# Reviewing a minibinder against NADH-specific methylglyoxal reductase

This site on the NADH-specific methylglyoxal reductase of a Lachnospiraceae bacterium mixes nonpolar side chains, acidic glutamates and the backbone of a short strand. The chemical problem is to cover the greasy surface without leaving nearby polar groups buried and unpaired. All structures and binding effects here come from computed models of the complex, and none has been measured.

The target sequence, which may be one domain of the enzyme: MIYKNFQGERLSALGLGCMRLPVLEGDDARIDEAAAKEMVDFAMAQGINYYDTAWGYHEGNSELVIGRALASYPRETFFLATKFPGYDLSNMDKVEEIFEKQLEKCGVEYFESCVIHGITWYNSKK

The starting 85-residue minibinder: GPEFFEEKAREMVDIFFSGKPDFDEGEEARLRKLMVLLLKLMLKRLKKHGRKPEDARLLMPNMAPFNLSEEDYEEIDDILDEVFN

Predicted complex (target, then binder):
């Protein structure tokens, strides 16, 4: 595993994205929470300590499920990143409210990163 | 079984790569304001819980969906100083 220094801790170069967590009956809104937990436990055992979710993943359930799956680990042992729903411009008036709700959904007091999501208007001009 | 989870974890592992689109000036200005607000909210929480500004710098290039200019990095450094000093 490749790591980068981060205040005396190592950030794995590989992260676990939570957009495609295991689901029940092919229903994207119904995350198989036991399978997701096993997946997180495997990733942690492999030295993956960076986890990336988003407000809208799994119809809003990804943040909830990943938060519960990581809750058994000391907070200092993982880095958690999420994505703010910037794809909906009405959210610009609710930035603090949504950010606080993201913390609540994940069951954490802070994020190592909060990325603007859904603004990938790929007009690629090199 | 363990093989299933190894396979799923491998499929879901992401690697940091760049490739940011161009935005028009109005879109970029709006996104920059959002970036500043989110950065302040995030950094205040990191500081409250004893994390250092060096912890935040590693992930800064990925906060915005556009390439950050030298002026953007200067503003980010000012915000880091404001929050942590």
């Amino acid at each position: 595993m490749i790591y980068k220094n981060f205040q005396g801790e190592r950030l794995s170069a590989l992260g676990l994205g939570c957009m495609r967590l295991p689901v029940l009956e092919g229903d994207d809104a119904r995350i198989d929470e036991a399978a997701a937990k096993e997946m997180v436990d495997f990733a942690m055992a492999q030295g993956i300590n960076y986890y990336d979710t988003a407000w809208g993943y799994h119809e809003g359930n990804s943040e909830l499920v990943i938060g519960r799956a990581l809750a058994s680990y000391p907070r200092e042992t993982f880095f958690l990143a999420t994505k703010f729903p910037g794809y909906d411009l009405s959210n610009m008036d609710k930035v603090e409210e949504i950010f606080e709700k993201q913390l609540e959904k994940c069951g954490v007091e802070y994020f190592e990163s909060c990325v603007i999501h859904g603004i990938t208007w790929y007009n690629s001009k090199k | 079984g363990p093989e299933f989870f190894e396979e799923k974890a491998r499929e879901m592992v992401d690697i940091f790569f760049s490739g940011k689109p161009d935005f028009d000036e109005g879109e970029e200005a709006r996104l920059r304001k959002l970036m500043v607000l989110l950065l302040k909210l995030m950094l205040k929480r990191l500081k409250k819980h004893g994390r250092k500004p060096e912890d935040a710098r590693l992930l800064m290039p990925n906060m915005a969906p556009f390439n950050l200019s030298e002026e953007d990095y200067e503003e980010i450094d000012d915000i880091l100083d404001e929050v942590f000093n």

In the starting model, the binder's first helix lies against target M39 and F42, while its second runs from target L89 to Y110. Every swap is made in the binder, and each mutant is compared with the parent sequence, the best design up to that point.

## 1. L46Y

The modelled interaction gets stronger with L46Y. In the second helix, the leucine rests on target Y110; the tyrosine instead lies against target E112 and hydrogen-bonds to its backbone. A side chain that offers both packing and a hydroxyl plausibly suits this polar edge, although the pose also moves, bringing binder L38 to target I116 and binder M42 to target C114. This mutant becomes the parent sequence.

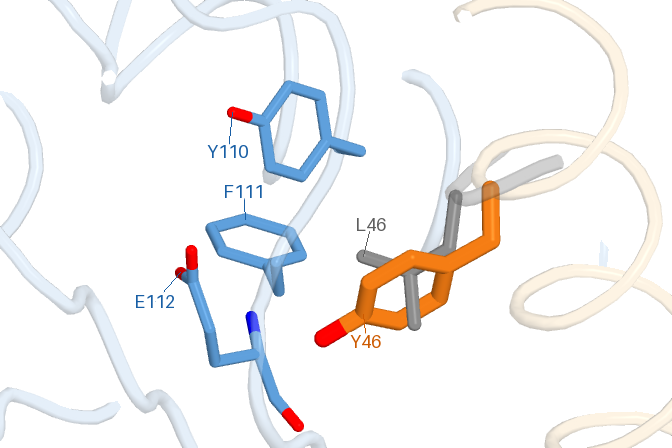
L46Y near target Y110, F111 and E112, with the old side chain gray, the new one orange and target residues blue. Dashes in these pictures mark polar contacts in a single prediction; only those that persist from model to model count as bonds in the text.

## 2. F23Y, L31V and L59A

Predicted affinity is much lower with F23Y, L31V and L59A, and no reliable pose emerges. Binder L31, in the second helix, covers target I116 and I119, whereas loop residues F23 and L59 only graze the target. Shortening the leucines may leave nonpolar gaps, but the effects cannot be separated.

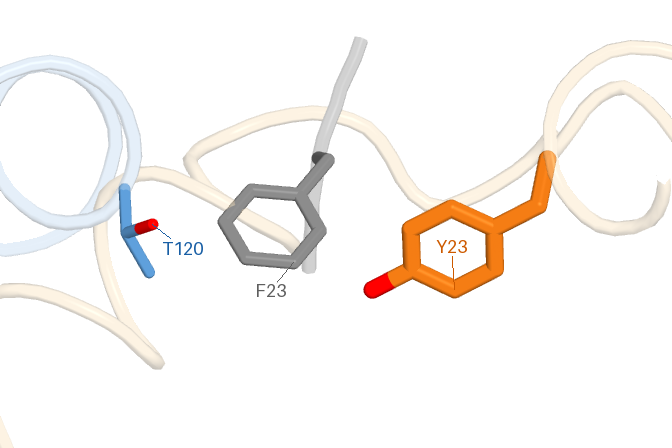
F23Y near target T120, with the mutant laid onto the earlier pose.

## 3. R30L and M63N

R30L with M63N leaves predicted affinity essentially unchanged, so the parent sequence stays. Leucine at helix position 30 meets target L89 and M92 just as arginine does, suggesting that the arginine's hydrocarbon stem supplies this packing. In the loop, N63 gives up methionine's faint contact with target V115 and W121.

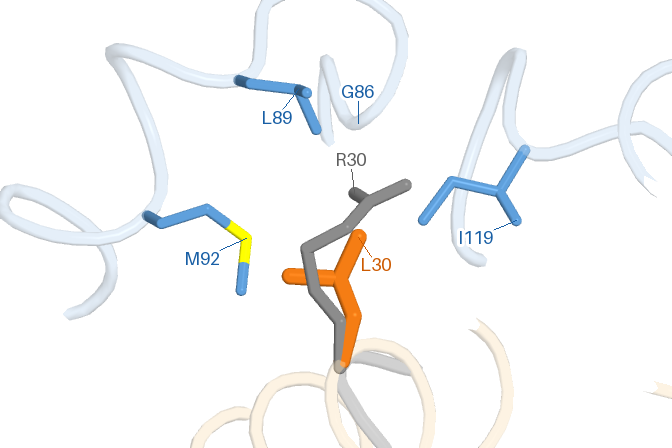
R30L beside target G86, L89, M92 and I119.

## 4. L41W, M42R and L58G

Together, L41W, M42R and L58G are computed to be highly unfavorable, and the complex cannot be placed with confidence. Helix residues L41 and M42 both sit on target F99 in the parent sequence. A bulky indole or a buried charge could disrupt that fit, and glycine could loosen the loop.

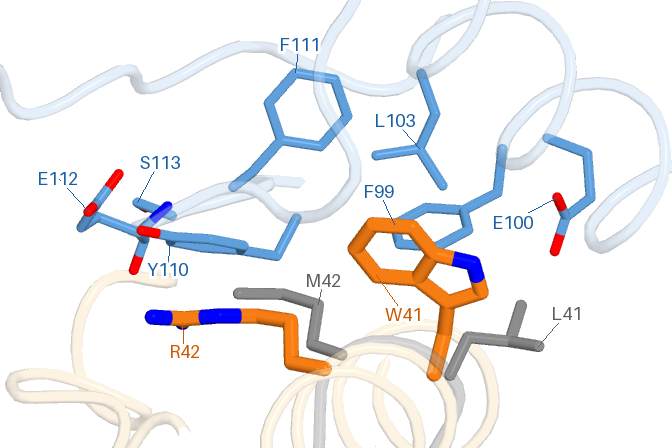
M42R and L41W around target F99, L103 and S113, with the mutant overlaid on the earlier pose.

## 5. R51S, L58F and N62V

The loop swaps R51S, L58F and N62V are predicted to diminish binding sharply, leaving no dependable pose. Binder R51 packs against and hydrogen-bonds to target Y110, which serine is probably too short to reach. Binder N62 rests on target V115 and L58 brushes target L11, so other causes remain possible.

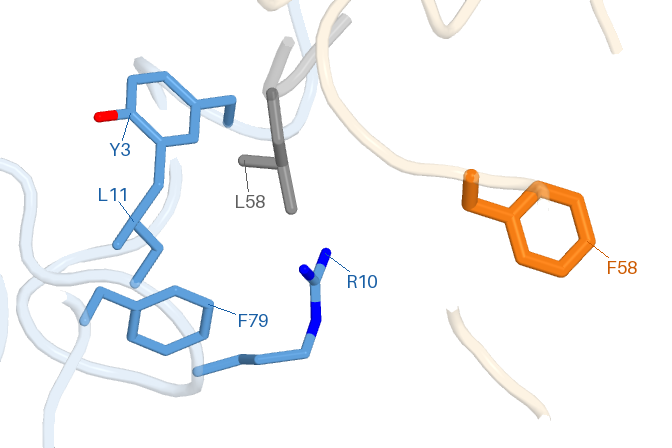
L58F near target Y3, R10, L11 and F79, with the mutant superposed on the earlier pose.

## 6. E27M and R30V

With E27M and R30V, the modelled interaction gets weaker. In the second helix, M27 gains contact with target L89, while V30 loses L89 and keeps M92. The binder shifts and Y46 loses its bond to the target E112 backbone, which may outweigh the added nonpolar contact.

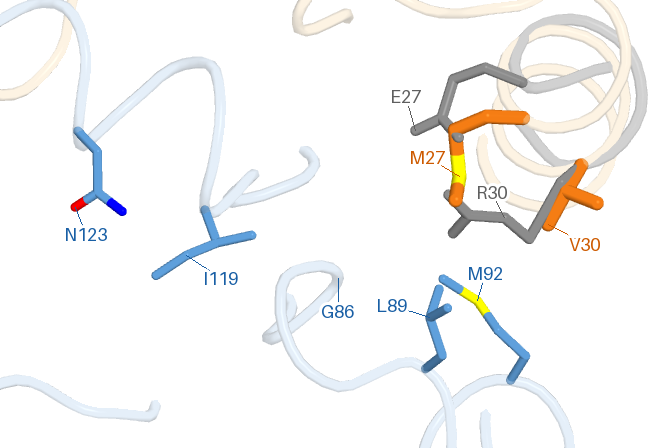
R30V and E27M near target G86, L89, M92 and I119.

## 7. D24E, E54D and M63F

D24E, E54D and M63F, all in loops, are expected to enhance affinity. The longer E24 reaches a hydrogen bond with target S124, and binder N62 gains contact with target I116. However, D54 surrenders a salt bridge to target R10, and F63 finds no lasting partner. No single swap can take the credit, and all three enter the parent sequence.

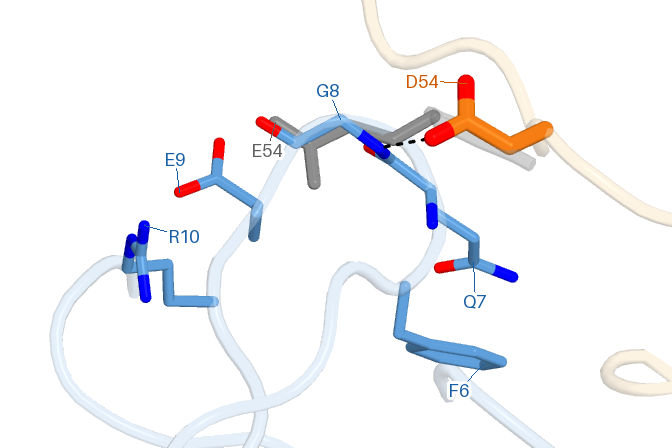
E54D beside target F6, Q7, E9 and R10.

## 8. K52G, P53I and M60K

Predicted affinity falls steeply with K52G, P53I and M60K. Loop residues K52 and P53 only skim target Q7, but M60 packs against target I116, a contact that lysine fails to keep. Binder L58 also loses its backbone bond to target S113 as the pose moves. Both the charge at 60 and altered loop flexibility are plausible causes.

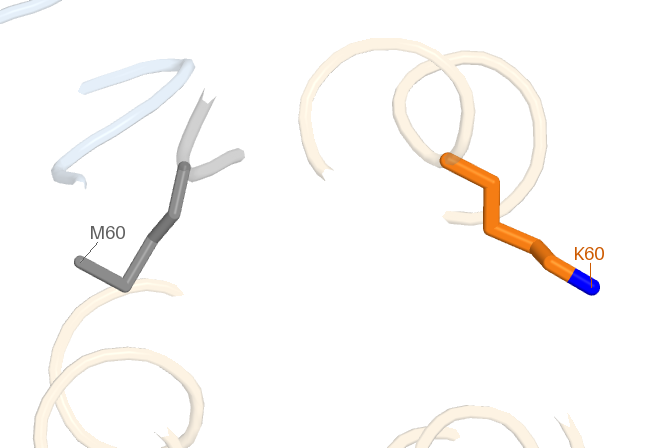
M60K, with the old binder laid onto the new pose and no target residue near enough to draw.

## 9. F23S, L37F and P61N

The combination of F23S, L37F and P61N is computed to be strongly unfavorable. Loop residue S23 gains a hydrogen bond to target K125 and helix residue F37 still meets target V95, but N61 loses the proline's contact with target V115. The displaced binder also lets go of target F84, L89 and M92, a loss that new polar contacts apparently cannot repay.

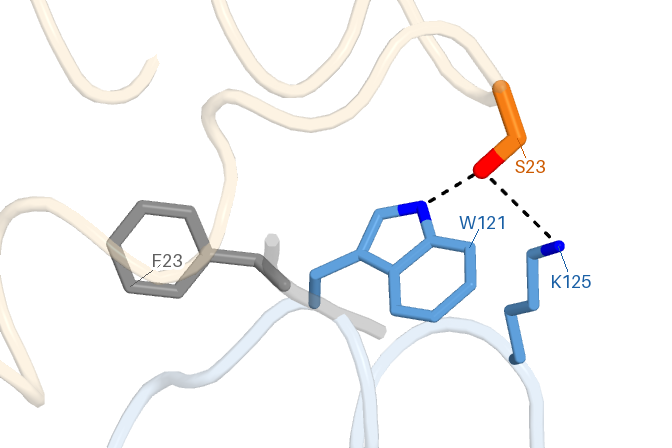
F23S near target W121 and K125, with the old binder overlaid on the new pose.

## 10. L58R

L58R makes no clear difference to predicted binding and is not carried forward. Either residue at this loop position touches target F6 and forms a backbone hydrogen bond with target S113. Such a bond needs no particular side chain, which may explain the tolerance.

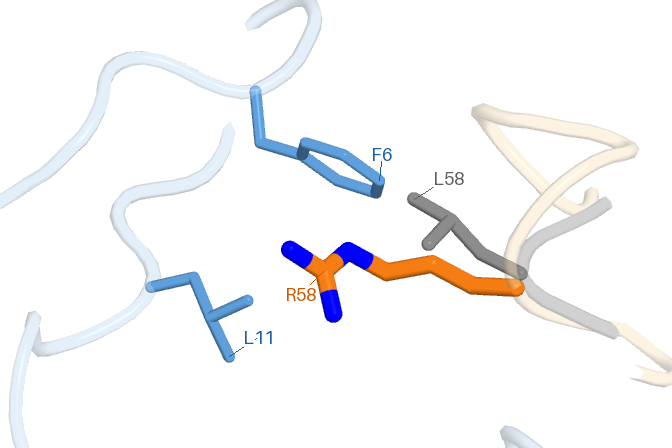
L58R beside target F6 and L11.

## 11. P2K and R51K

P2K and R51K are predicted to boost binding, and both join the parent sequence. Position 2, at the binder's N-terminus, has no stable target contact before or after. Loop residue K51 still lies on target Y110 but lacks the arginine's hydrogen bond to it and salt bridge to target E9. The contacts do not explain the gain.

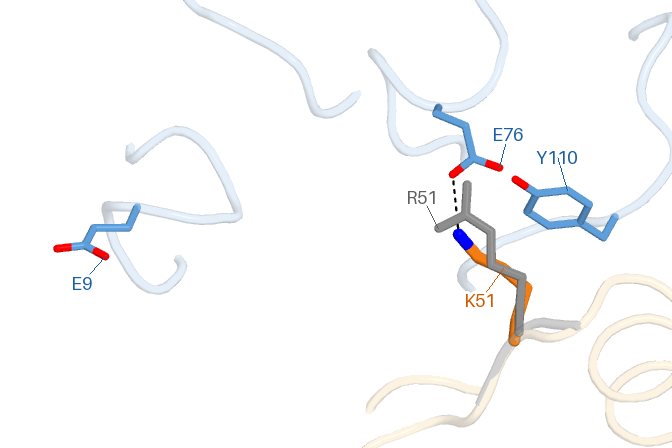
R51K near target E9, E76 and Y110.

## 12. M35Q

The modelled interaction gets far weaker with M35Q alone. Glutamine still meets target I116 from the second helix, but the binder shifts and its R30 loses both target L89 and a hydrogen bond to the target G86 backbone. The two side chains are similar in length, so the likely problem is a polar amide against a nonpolar surface.

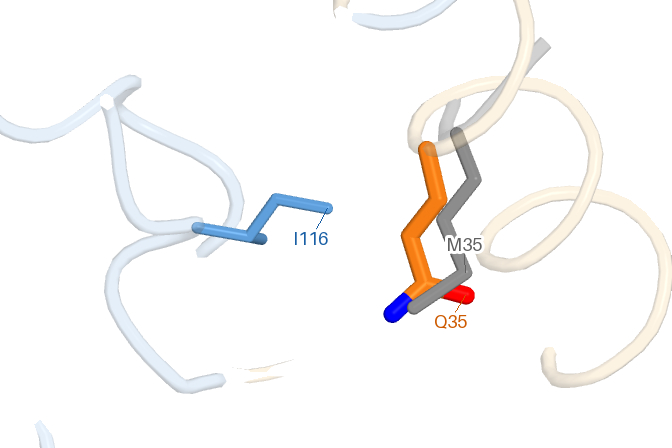
M35Q against target I116.

## 13. H49Y

H49Y is expected to reduce affinity. At the end of the second helix, tyrosine keeps histidine's packing on target E109 and Y110 and adds a hydrogen bond to E109. Farther along, binder R30 loses its bond to target G86. The larger ring may nudge the helix, though the local contacts show no obvious defect.

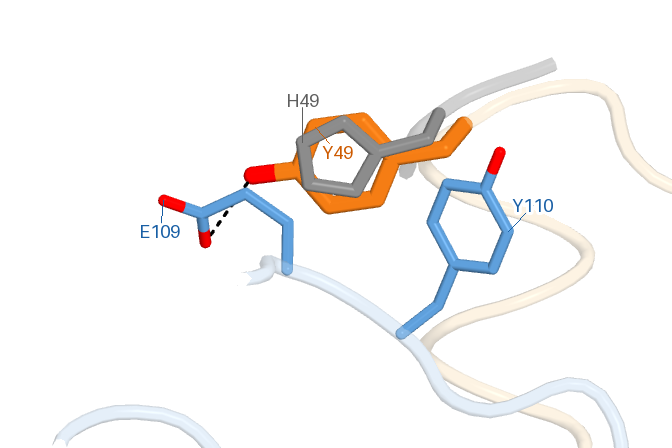
H49Y beside target E109 and Y110.

## 14. L31F, L58R and M60V

Predicted affinity is far lower with L31F, L58R and M60V. Helix residue F31 stays on target I116, but loop residue V60 loses it, and R58 trades its backbone bond with target S113 for one with target Q7. Since L58R alone is neutral in an earlier parent sequence, the changed shapes around I116 are likelier causes of the shifted pose.

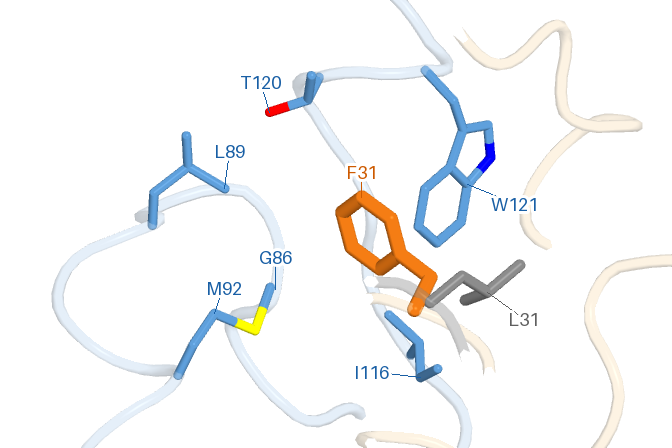
L31F among target L89, M92, I116 and W121.

## 15. H49Y and L58R

Pairing H49Y with L58R is computed to be unfavorable. Binder R58 retains the backbone bond to target S113, and Y49 again bonds to target E109 while binder R30 loses target G86. The resemblance to H49Y alone points to the tyrosine, with no rescue from the arginine.

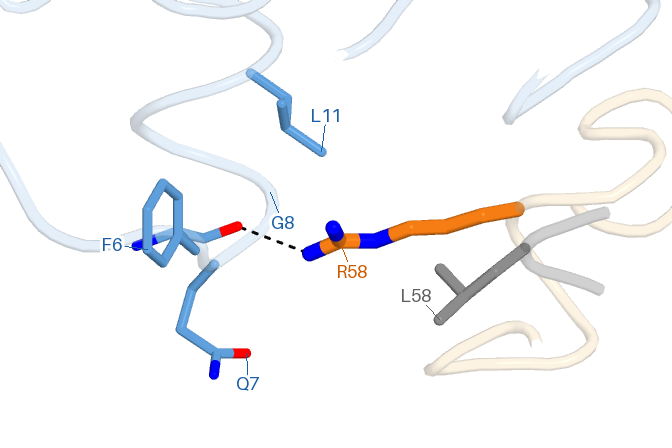
L58R near target F6, Q7, G8 and L11.

## 16. R30L

On its own, R30L is predicted to diminish binding greatly. Leucine keeps the packing on target L89 and M92 but cannot replace the side-chain bond to the target G86 backbone. The pose moves, and binder L59 loses its backbone pairing with target C114. Mutant 3 tolerates this swap alongside M63N, but its parent sequence lacks the G86 bond, so arginine's value seems to depend on context.

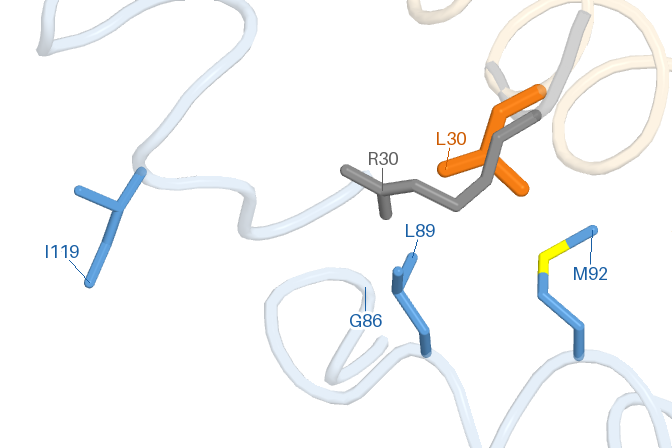
R30L near target G86, L89, M92 and I119.

## 17. L38F and R45K

L38F with R45K is expected to reduce affinity severely, and no credible pose results. Helix residue L38 nestles among target F84, V95, F99 and I116, where a ring may not fit. Binder R45 forms salt bridges with target E100 and E109 and bonds to the E109 backbone, a network that lysine's amine may be unable to span. Either swap could be responsible.

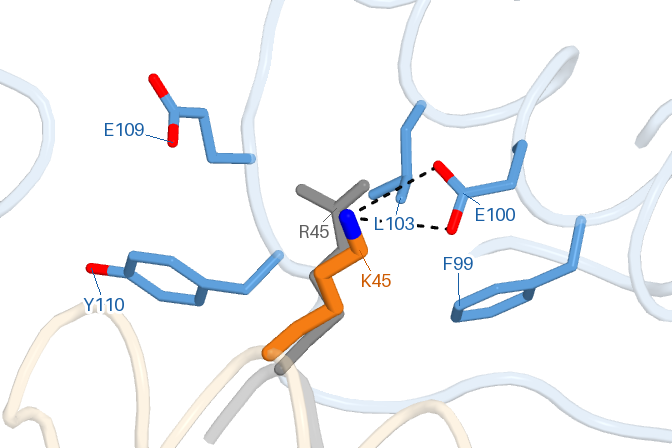
R45K among target F99, E100, L103, E109 and Y110.

## 18. G26A, L58R and F63N

The modelled interaction gets much weaker with the loop swaps G26A, L58R and F63N. A26, like the glycine, stays clear of the target, while N63 gains packing on target V115 and a bond to the I116 backbone. Yet the pose shifts, and binder positions 58 and 59 lose their backbone bonds to target S113 and C114. Disturbed strand pairing may be the cost, though its source is unresolved.

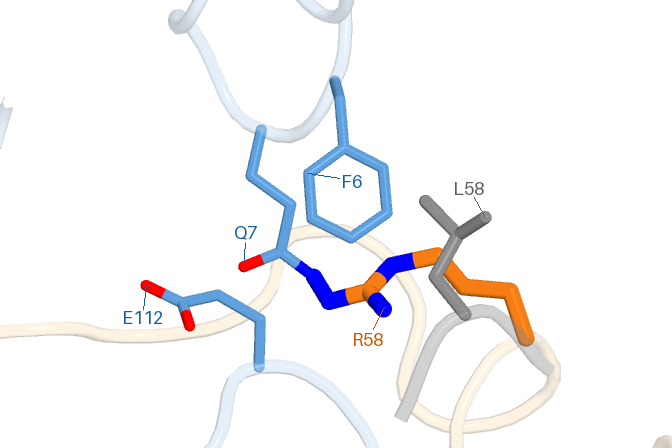
L58R near target F6, Q7 and E112.

## What this target wants

The best design is mutant 11, which carries P2K, D24E, L46Y, R51K, E54D and M63F. Its modelled interface is confident, and its predicted affinity is far higher than that of the starting design.

Its sequence: GKEFFEEKAREMVDIFFSGKPDFEEGEEARLRKLMVLLLKLMLKRYKKHGKKPDDARLLMPNFAPFNLSEEDYEEIDDILDEVFN

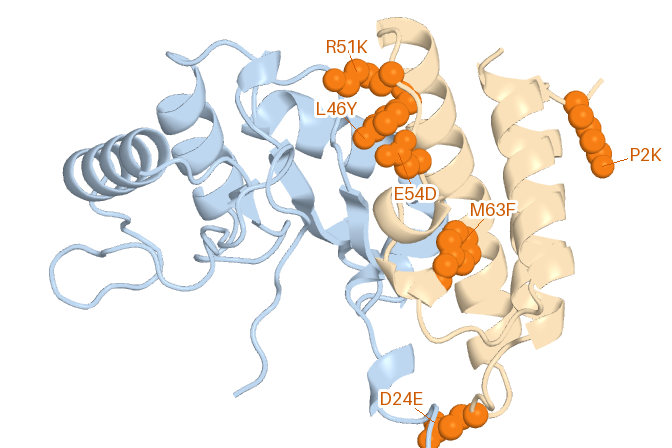
The final complex, with the target pale blue, the binder pale orange and side chains that differ from the start as orange spheres.

The predictions favor a helix with an aliphatic face, here binder L31, L34, M35, L37, L38, L41 and M42, covering target F84, M92, V95, F99 and I116. The clearest evidence is at position 35, where methionine is preferred to glutamine. Mutants with larger aromatics on this face all fare badly, though each carries other swaps.

Around that core, the models favor side chains that both pack and hydrogen-bond: binder R30 at the target G86 backbone, R45 at target E100 and E109, and Y46 at the target E112 backbone. Beside target Y110, they prefer histidine to tyrosine at binder position 49 and accept lysine at 51.

Binder loop residues 58 to 62 follow target S113 to I116, with backbone bonds at 58 and 59 and nonpolar packing from M60 and P61. The predictions argue against placing polar groups on the I116 side chain, dropping R30 once it bonds to G86, or gaining a peripheral hydrogen bond at the expense of the helix's seating or the loop's backbone pairing.